# An antibody against the DprA winged helix domain

The surface our binder covers is mostly helical. It combines a patch of leucine, isoleucine and proline side chains with a tyrosine, a serine and several acidic residues, and it extends onto neighbouring loops. It belongs to a DprA winged helix domain-containing protein, of which our sequence may be a single domain.

Here is the target: MKIPSKVNSFSDSVIALFAPILEKLEERDMTPHELLEATRTKVSEISIFLDALDCLYKLGQIEIPDGTEVLHYVKADNMREV

And here is the starting antibody Fv: VH: QVQLVQSGAEVKKPGASVKVSCKASGYTFTDYEMHWVRQAPGQGLEWMGYIDAEDGETSYHQNFKDRVTMTRDTSISTAYMELSRLRSDDTAVYYCAREGTDERYFIGMDIWGQGTTVTVSS VL: DIVMSQSPSSLSASVGDRVTITCKSSQSPGKPIAKYRLLAWYQQKPGKSPKLLIYWTFVRQSGVPDRFSGSGSGTDFTLTISSLQPEDFATYYCQQDRDYITFGQGTKLEIK

Computed backbone of the complex, before any changes:
Amino acid sequence: MKIPSKVNSFSDSVIALFAPILEKLEERDMTPHELLEATRTKVSEISIFLDALDCLYKLGQIEIPDGTEVLHYVKADNMREV
Amino acid sequence: QVQLVQSGAEVKKPGASVKVSCKASGYTFTDYEMHWVRQAPGQGLEWMGYIDAEDGETSYHQNFKDRVTMTRDTSISTAYMELSRLRSDDTAVYYCAREGTDERYFIGMDIWGQGTTVTVSS
Amino acid sequence: DIVMSQSPSSLSASVGDRVTITCKSSQSPGKPIAKYRLLAWYQQKPGKSPKLLIYWTFVRQSGVPDRFSGSGSGTDFTLTISSLQPEDFATYYCQQDRDYITFGQGTKLEIK
């Protein structure tokens, strides 16, 4: 198994997928397969796509609603504090 | 062409040992783990363990750790599984299978040998 | 060991049917995205070696027709065949790669 030779290049590829992923999930909730197909032109490696999902999940930007198989964009919807 | 070719069928008596070979071709043998999986007649798949072809490190399922030895010979791209103190319930088809990779992640057993039938009977 | 429970254990269906096979892990749900990489599906025809169909929960292996799809999350995973073909009658196994390799007990799909 090979280790990536340049960590910065790999991280940049992961981060570059954040916006395309969130844009599609803003349209509707999708399974990972549906999301991959919707973003395929931006995805060079499925492994990088999965890393991007993991990062977005750990950052709290996406979730998997209980009892579902779909990814959901967790938007900051409180634009005005009470 | 990527393939795994296993040694031929064996008939053994209880208490004996069997050693099954698995010759790899069409890929770099030392880049992958080799797994061993058996299937008793009419039953499901049972994972036995693996060997890292590069450094020879092994991991065995606890049900087999006292009786199984997995080795390899990198000069001939061949993995071996030896099972000792055979019992009648060791009668099964024994498969070698390469654990595939995509970049640095495992994907599952993407190449399987044809299987070796081992029959243990009195 | 983690137990992978498949259902149904056997199933009869006709060519053209949509079939769903499920696999449940005994491990509690956690790290849902990381778990996508741990699940695979295999097809085995009588007298033949198993064949990898789906890896990372939903990624089709090269050469696998697109009527096969995988999905799931947490502890519940599915393999779906959208329109059965005659060559799809086989036994199907899920596999989870966490700590140890664990196979489900299999689902035998027979022609009706």
């Amino acid at each position: 198994m090979k280790i990536p030779s340049k960590v910065n290049s790999f991280s940049d590829s992961v981060i570059a997928l954040f916006a395309p992923i969130l844009e599609k999930l803003e349209e509707r909730d999708m399974t990972p397969h549906e999301l991959l197909e919707a973003t395929r032109t931006k995805v060079s490696e499925i492994s990088i796509f999965l890393d991007a999902l993991d990062c977005l999940y750990k950052l709290g930007q996406i979730e998997i609603p209980d009892g579902t198989e779909v990814l959901h964009y967790v938007k900051a919807d409180n634009m005005r504090e009470v | 062409q990527v393939q795994l070719v296993q040694s031929g069928a064996e008939v053994k008596k209880p208490g004996a040992s069997v050693k099954v070979s698995c010759k790899a071709s069409g890929y770099t043998f030392t880049d992958y783990e080799m797994h061993w999986v058996r299937q008793a007649p009419g039953q499901g798949l049972e994972w036995m363990g693996y060997i890292d072809a590069e450094d020879g490190e092994t991991s065995y399922h606890q049900n087999f750790k006292d009786r199984v030895t997995m080795t390899r010979d990198t000069s001939i791209s061949t993995a071996y599984m030896e099972l000792s103190r055979l019992r009648s319930d060791d009668t099964a088809v024994y498969y070698c299978a390469r654990e595939g990779t995509d970049e640095r992640y495992f994907i599952g057993m993407d190449i399987w040998g044809q299987g070796t039938t081992v029959t243990v009977s009195s | 060991d983690i137990v992978m429970s498949q259902s149904p254990s056997s199933l009869s269906a006709s060519v053209g049917d949509r079939v769903t096979i499920t696999c449940k892990s005994s491990q509690s749900p956690g790290k849902p995205i990381a778990k996508y990489r741990l699940l695979a599906w295999y097809q085995q025809k009588p007298g033949k070696s198993p064949k990898l169909l789906i890896y990372w929960t939903f990624v089709r292996q090269s050469g696998v027709p697109d009527r096969f799809s995988g999905s799931g999350s947490g502890t519940d995973f599915t393999l779906t065949i959208s329109s059965l073909q005659p060559e799809d009658f086989a036994t199907y196994y899920c596999q989870q790669d966490r700590d140890y390799i664990t196979f489900g007990q299999g689902t035998k799909l027979e022609i009706k």

We compare a series of variants, each with the best design so far, which we call the reference. All the structures and binding effects come from prediction, and none from laboratory measurement. Antibody residues carry H: or L: for the heavy or light chain, numbered sequentially along each, and target residues have no prefix.

## The central helix and the loops around it

We begin with L:Phe58→Lys, which brings a large predicted loss of binding. In the reference, this CDR-L2 phenylalanine rests against the target's Pro32, His33 and Leu50. With lysine, the antibody cannot be placed reliably. A flexible, charged side chain is probably a poor substitute for a ring on this largely nonpolar patch.

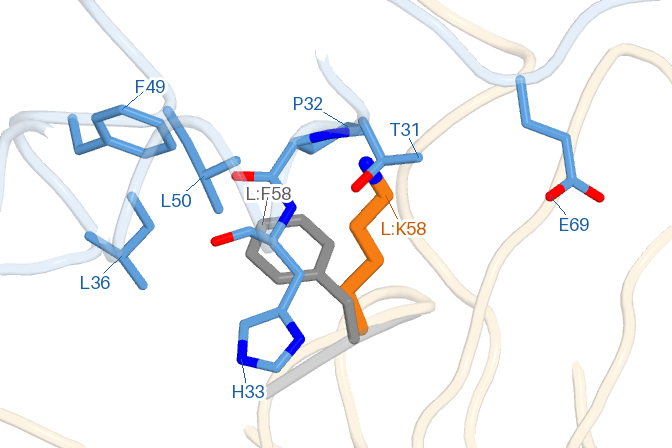
L:Phe58→Lys is overlaid on the reference pose, with the old side chain gray, the new one orange, and target residues including Pro32, His33 and Leu50 blue. Only one of the repeated predictions is pictured each time, with dashes for its possible hydrogen bonds; the text goes by what most predictions agree on, which may be fewer bonds.

Round two combines H:Tyr105→Ile with L:Arg37→Leu, and predicted affinity decreases sharply. The original tyrosine touches Ser47, while the arginine hydrogen-bonds to Ser47, lies against Leu50 and forms a salt bridge with Asp51. Leucine cannot supply those polar bonds, but with paired mutations and no trustworthy pose, we cannot assign the blame.

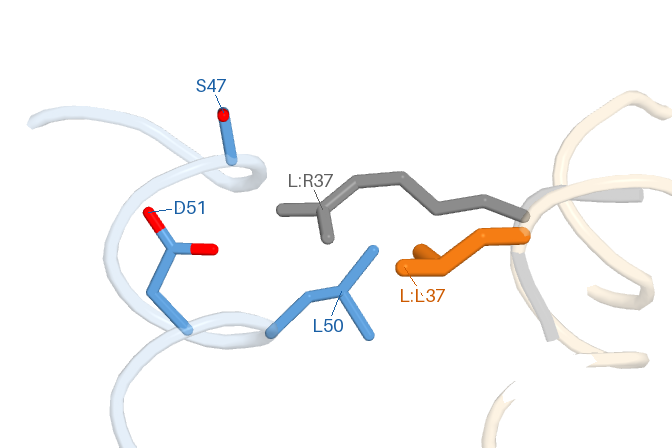
L:Arg37→Leu is overlaid on the reference pose beside Ser47, Leu50 and Asp51.

Next, H:Phe106→Tyr is predicted to improve binding, and this variant becomes the reference. The mutation adds a hydroxyl to a CDR-H3 ring. Neither residue makes lasting contact with the target, so the contacts do not explain the gain.

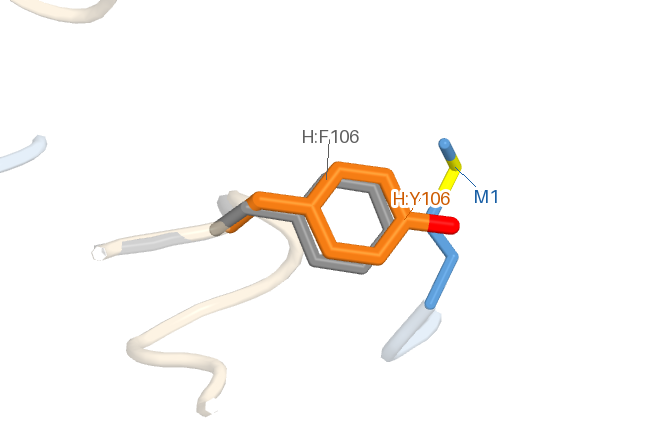
H:Phe106→Tyr is shown with the target's Met1.

With L:Ile33→Trp in round four, the modelled interface deteriorates severely. This CDR-L1 isoleucine sits against Leu53, Asp54 and Tyr57 on a target helix. The tryptophan variant has no dependable pose, plausibly because its double ring is too large for the space.

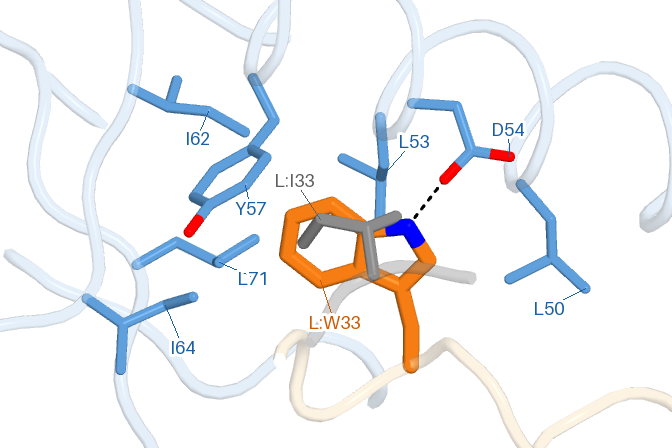
L:Ile33→Trp appears among target residues including Leu53, Asp54 and Tyr57.

Round five, L:Trp56→Ser, gives a predicted loss. The CDR-L2 tryptophan spans Ile46, Ser47 and Leu50, whereas serine only grazes Leu50. Nearby L:Phe58 picks up Leu36 and Phe49, and H:Tyr105 bonds to Asp51, but these additions apparently cannot replace a broad ring lying on the helix.

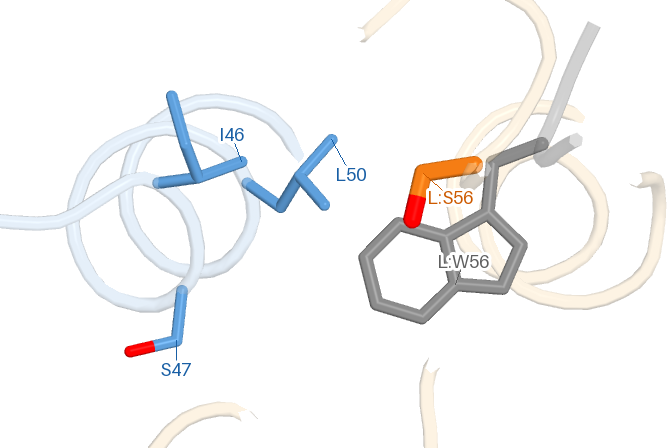
L:Trp56→Ser is shown against Ile46, Ser47 and Leu50.

In round six, H:Tyr105→Arg leaves predicted affinity about the same. The tyrosine's contact with Ser47 gives way to a salt bridge with Asp51. Opposite charges attract, but pairing them costs some of their hydration, which may make this an even trade. The reference keeps its tyrosine.

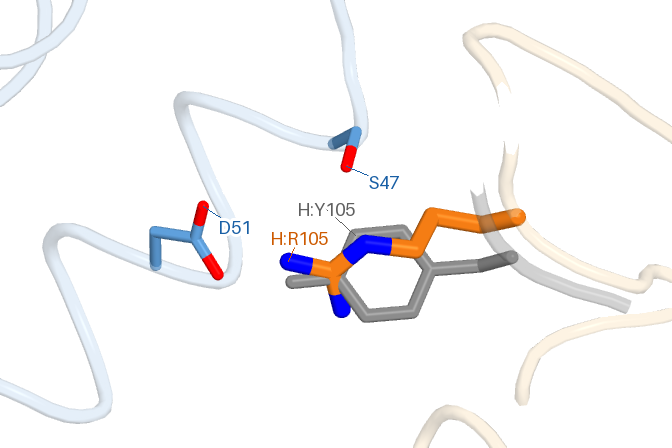
H:Tyr105→Arg is shown beside Ser47 and Asp51.

Round seven makes L:Tyr36→Thr, which is predicted to impair binding greatly. The CDR-L1 tyrosine reaches the target's Pro32 and Leu50, and the shorter threonine hardly meets either. The antibody shifts and, despite some new contacts, L:Pro32 loses Ile64, L:Ile33 loses Asp54, and L:Ser73 loses its hydrogen bond to the Thr68 backbone. The tyrosine therefore seems to help seat the light chain.

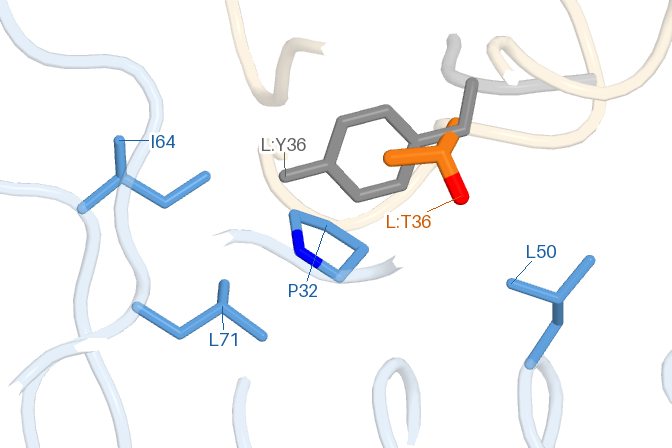
L:Tyr36→Thr appears with the target's Pro32, Leu50, Ile64 and Leu71.

Pairing L:Ile33→Tyr with L:Trp56→Tyr in round eight produces a large predicted loss. L:Tyr33 keeps Tyr57 but gives up Leu53 and Asp54, while L:Tyr56 keeps Ile46 and Leu50 but gives up Ser47. After round four, we might suspect the ring at L:33, although this pair alone cannot settle the matter.

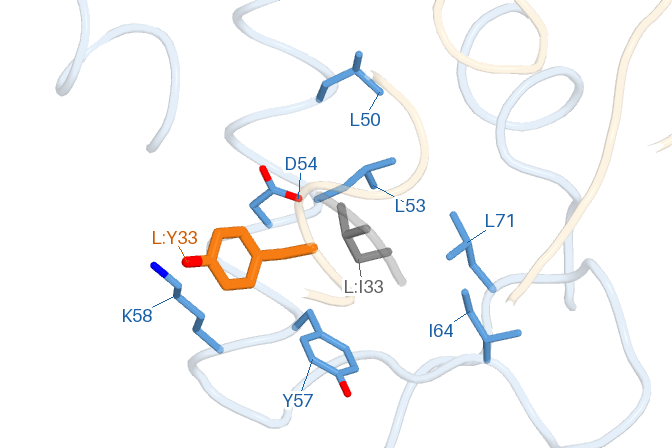
L:Ile33→Tyr is shown with target residues including Leu53, Asp54 and Tyr57.

## The rim and the approach to Tyr57

Round nine combines H:Tyr106→Glu with L:Lys35→Ala, and predicted affinity increases. Neither position holds a stable contact with the target before or after, and L:Pro32 even loses touch with Ile64, so the contacts offer no explanation. Both mutations make the antibody's net charge more negative, but we cannot tell whether that matters or which one contributes. Both pass into the new reference.

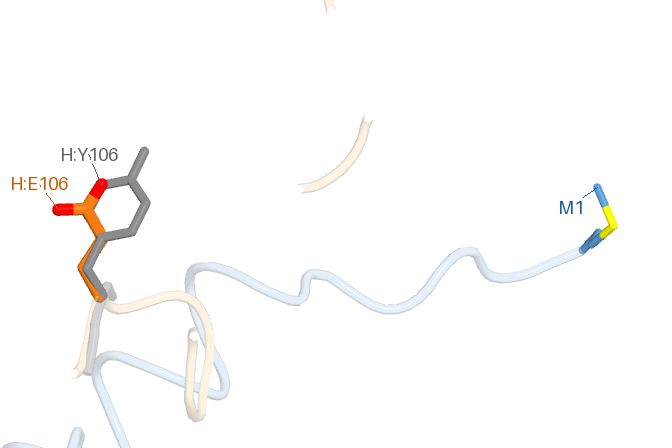
H:Tyr106→Glu is shown with the target's Met1.

From there we try L:Pro32→Gln, and the modelled interface deteriorates. Proline leans on Tyr57, whereas glutamine meets Ile64 instead, and L:Tyr36 loses Leu50. Because proline restricts the backbone, it may hold CDR-L1 in a shape that serves its neighbours too.

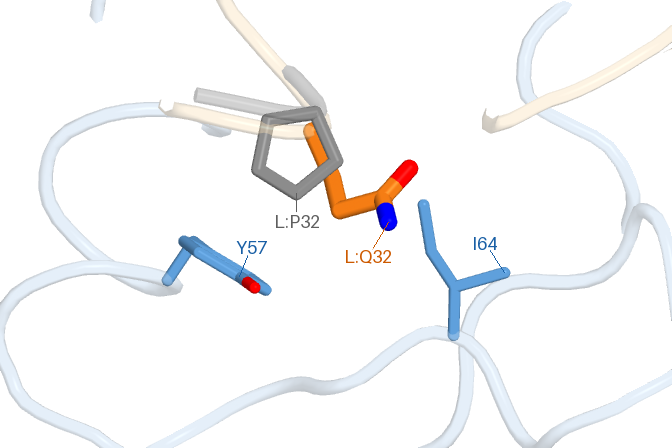
L:Pro32→Gln appears beside Tyr57 and Ile64.

In round eleven, L:Pro32→Asn and L:Tyr36→Trp together are predicted to impair binding severely. The asparagine touches Lys58 in place of Tyr57. The tryptophan keeps the target's Pro32 but trades Leu50 for Leu53, Asp54 and Leu71. Notice what happens to L:Ile33: it loses Leu53, Asp54 and Tyr57. The larger ring may be displacing it, though removing the proline could also reshape the loop.

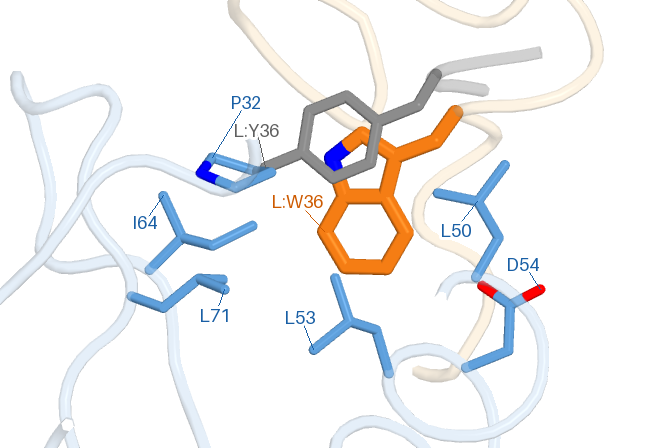
L:Tyr36→Trp is shown among target residues including Pro32, Leu50, Leu53 and Asp54.

## The patch around Leu50

Round twelve takes L:Trp56→Tyr alone, and predicted binding is essentially unchanged, so the reference stands. Tyrosine covers Ile46 and Leu50 just as tryptophan does. Nearby, H:Glu103 loses hydrogen bonds to the target backbone while H:Asp102 gains one to Ser47. Set beside the serine variant, this suggests that either ring provides enough surface. It also points to L:Ile33→Tyr as the likelier problem in round eight, although the reference has since changed.

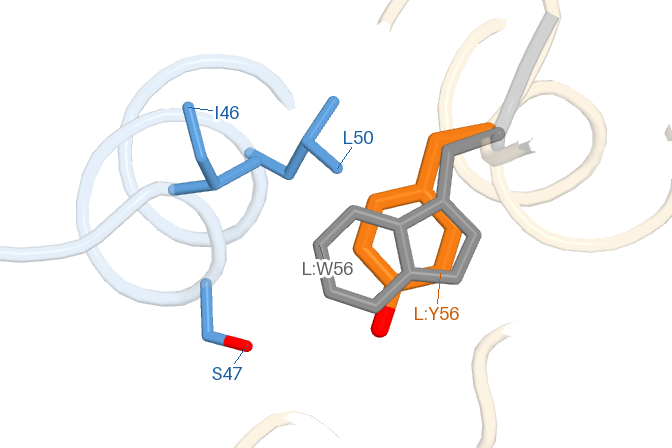
L:Trp56→Tyr is shown against Ile46, Ser47 and Leu50.

With L:Phe58→Leu in round thirteen, predicted affinity decreases steeply. Leucine still touches the target's Pro32 but no longer reaches His33 or Leu50. Being hydrophobic is apparently not enough here, and the reach and flat face of the ring probably matter too.

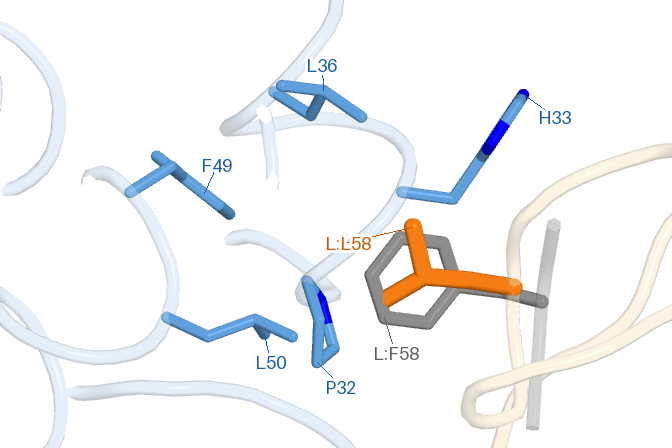
L:Phe58→Leu appears with target residues including Pro32, His33 and Leu50.

Round fourteen joins L:Arg37→Tyr to L:Phe58→Tyr, for a large predicted loss. The antibody adopts a different pose, in which L:Tyr37 occupies the phenylalanine's former patch on the target, Pro32, His33 and Leu50, and L:Tyr58 merely brushes Glu69. The arginine's salt bridge to Asp51 and its bond to the Ser47 backbone are gone. Either mutation, or both, could drive the rearrangement.

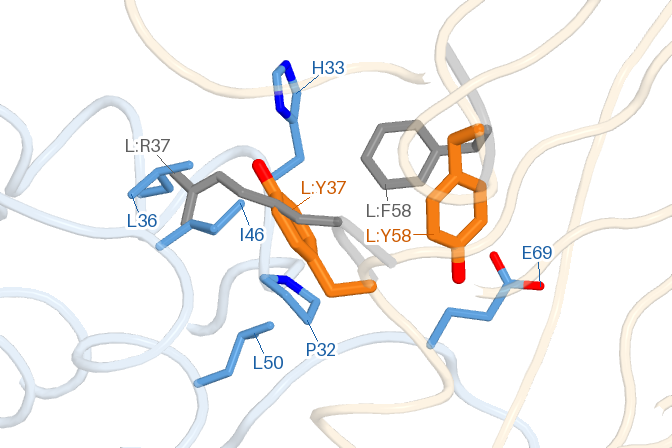
L:Arg37→Tyr and L:Phe58→Tyr are shown near the target's Pro32, His33, Leu50 and Glu69, with the reference overlaid on the new pose.

## Along the helix from Ile46 to Lys58

In round fifteen we combine L:Pro32→Tyr with L:Trp56→Tyr, and the modelled interface deteriorates. Both positions keep their partners, Tyr57 for the first and Ile46 and Leu50 for the second. H:Glu103 loses its bonds to the target backbone, but that also happens with L:Trp56→Tyr alone, which is about neutral. The proline replacement is thus the likelier cause, perhaps again through loop shape.

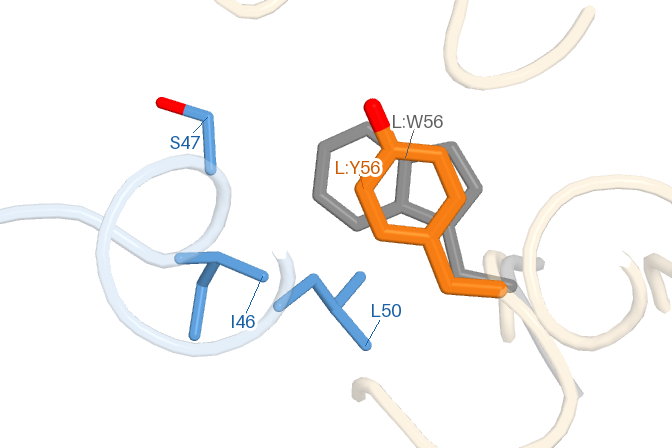
L:Trp56→Tyr in this paired variant appears beside Ile46, Ser47 and Leu50.

Round sixteen, L:Lys31→Asn, yields a predicted gain and becomes the reference. The lysine has no consistent partner on the target, whereas asparagine hydrogen-bonds to Asp54 and rests against Tyr57. L:Pro32 also regains Ile64, and L:Trp56 regains Ser47. A short, neutral amide seems to suit this spot, where it can bond to the aspartate without bringing a positive charge near Lys58.

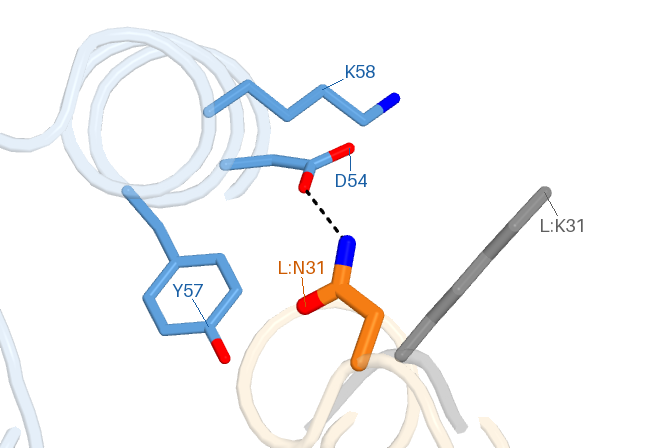
L:Lys31→Asn is shown with Asp54, Tyr57 and Lys58.

## The whole interface

That variant is the best of the series: VH: QVQLVQSGAEVKKPGASVKVSCKASGYTFTDYEMHWVRQAPGQGLEWMGYIDAEDGETSYHQNFKDRVTMTRDTSISTAYMELSRLRSDDTAVYYCAREGTDERYEIGMDIWGQGTTVTVSS VL: DIVMSQSPSSLSASVGDRVTITCKSSQSPGNPIAAYRLLAWYQQKPGKSPKLLIYWTFVRQSGVPDRFSGSGSGTDFTLTISSLQPEDFATYYCQQDRDYITFGQGTKLEIK

It differs from the start by H:Phe106→Glu, reached by way of tyrosine, along with L:Lys35→Ala and L:Lys31→Asn. Together they give a large predicted gain, and the interface is modelled with confidence.

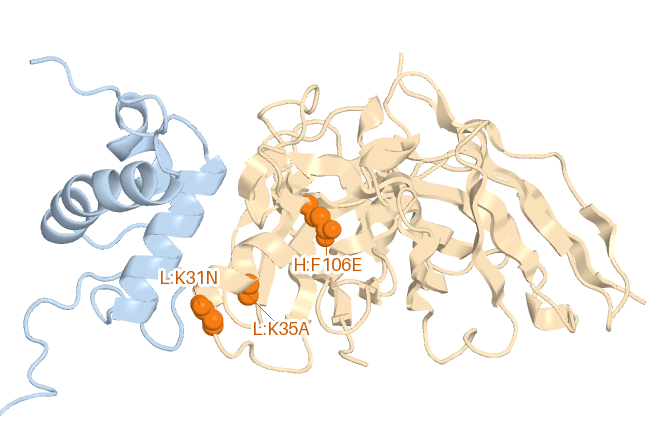
The final complex shows the target in pale blue and the antibody in pale orange, with side chains that differ from the start as orange spheres.

So what does this target want from a binder? The predictions favor an interface carried mainly by the light chain, with aromatic rings gathered around Leu50. They favor phenylalanine at L:58 and tyrosine at L:36, both also reaching the target's Pro32, and either tryptophan or tyrosine at L:56, over Ile46. Arginine at L:37 complements Ser47 and Asp51, although we only see it replaced in paired mutations.

Farther along the helix, the preference is for compact side chains: isoleucine at L:33, proline at L:32, and asparagine at L:31 to bond with Asp54. The heavy chain contributes around Ser47 through H:Glu103 and H:Tyr105, and the latter tolerates arginine. Outside the direct contacts, glutamate at H:106 and alanine at L:35 are favored as a pair.

The predictions argue against large rings at L:33, small polar residues at L:36 or L:56, lysine or leucine at L:58, and giving up the proline at L:32. They also advise judging any new contact by what its neighbours lose.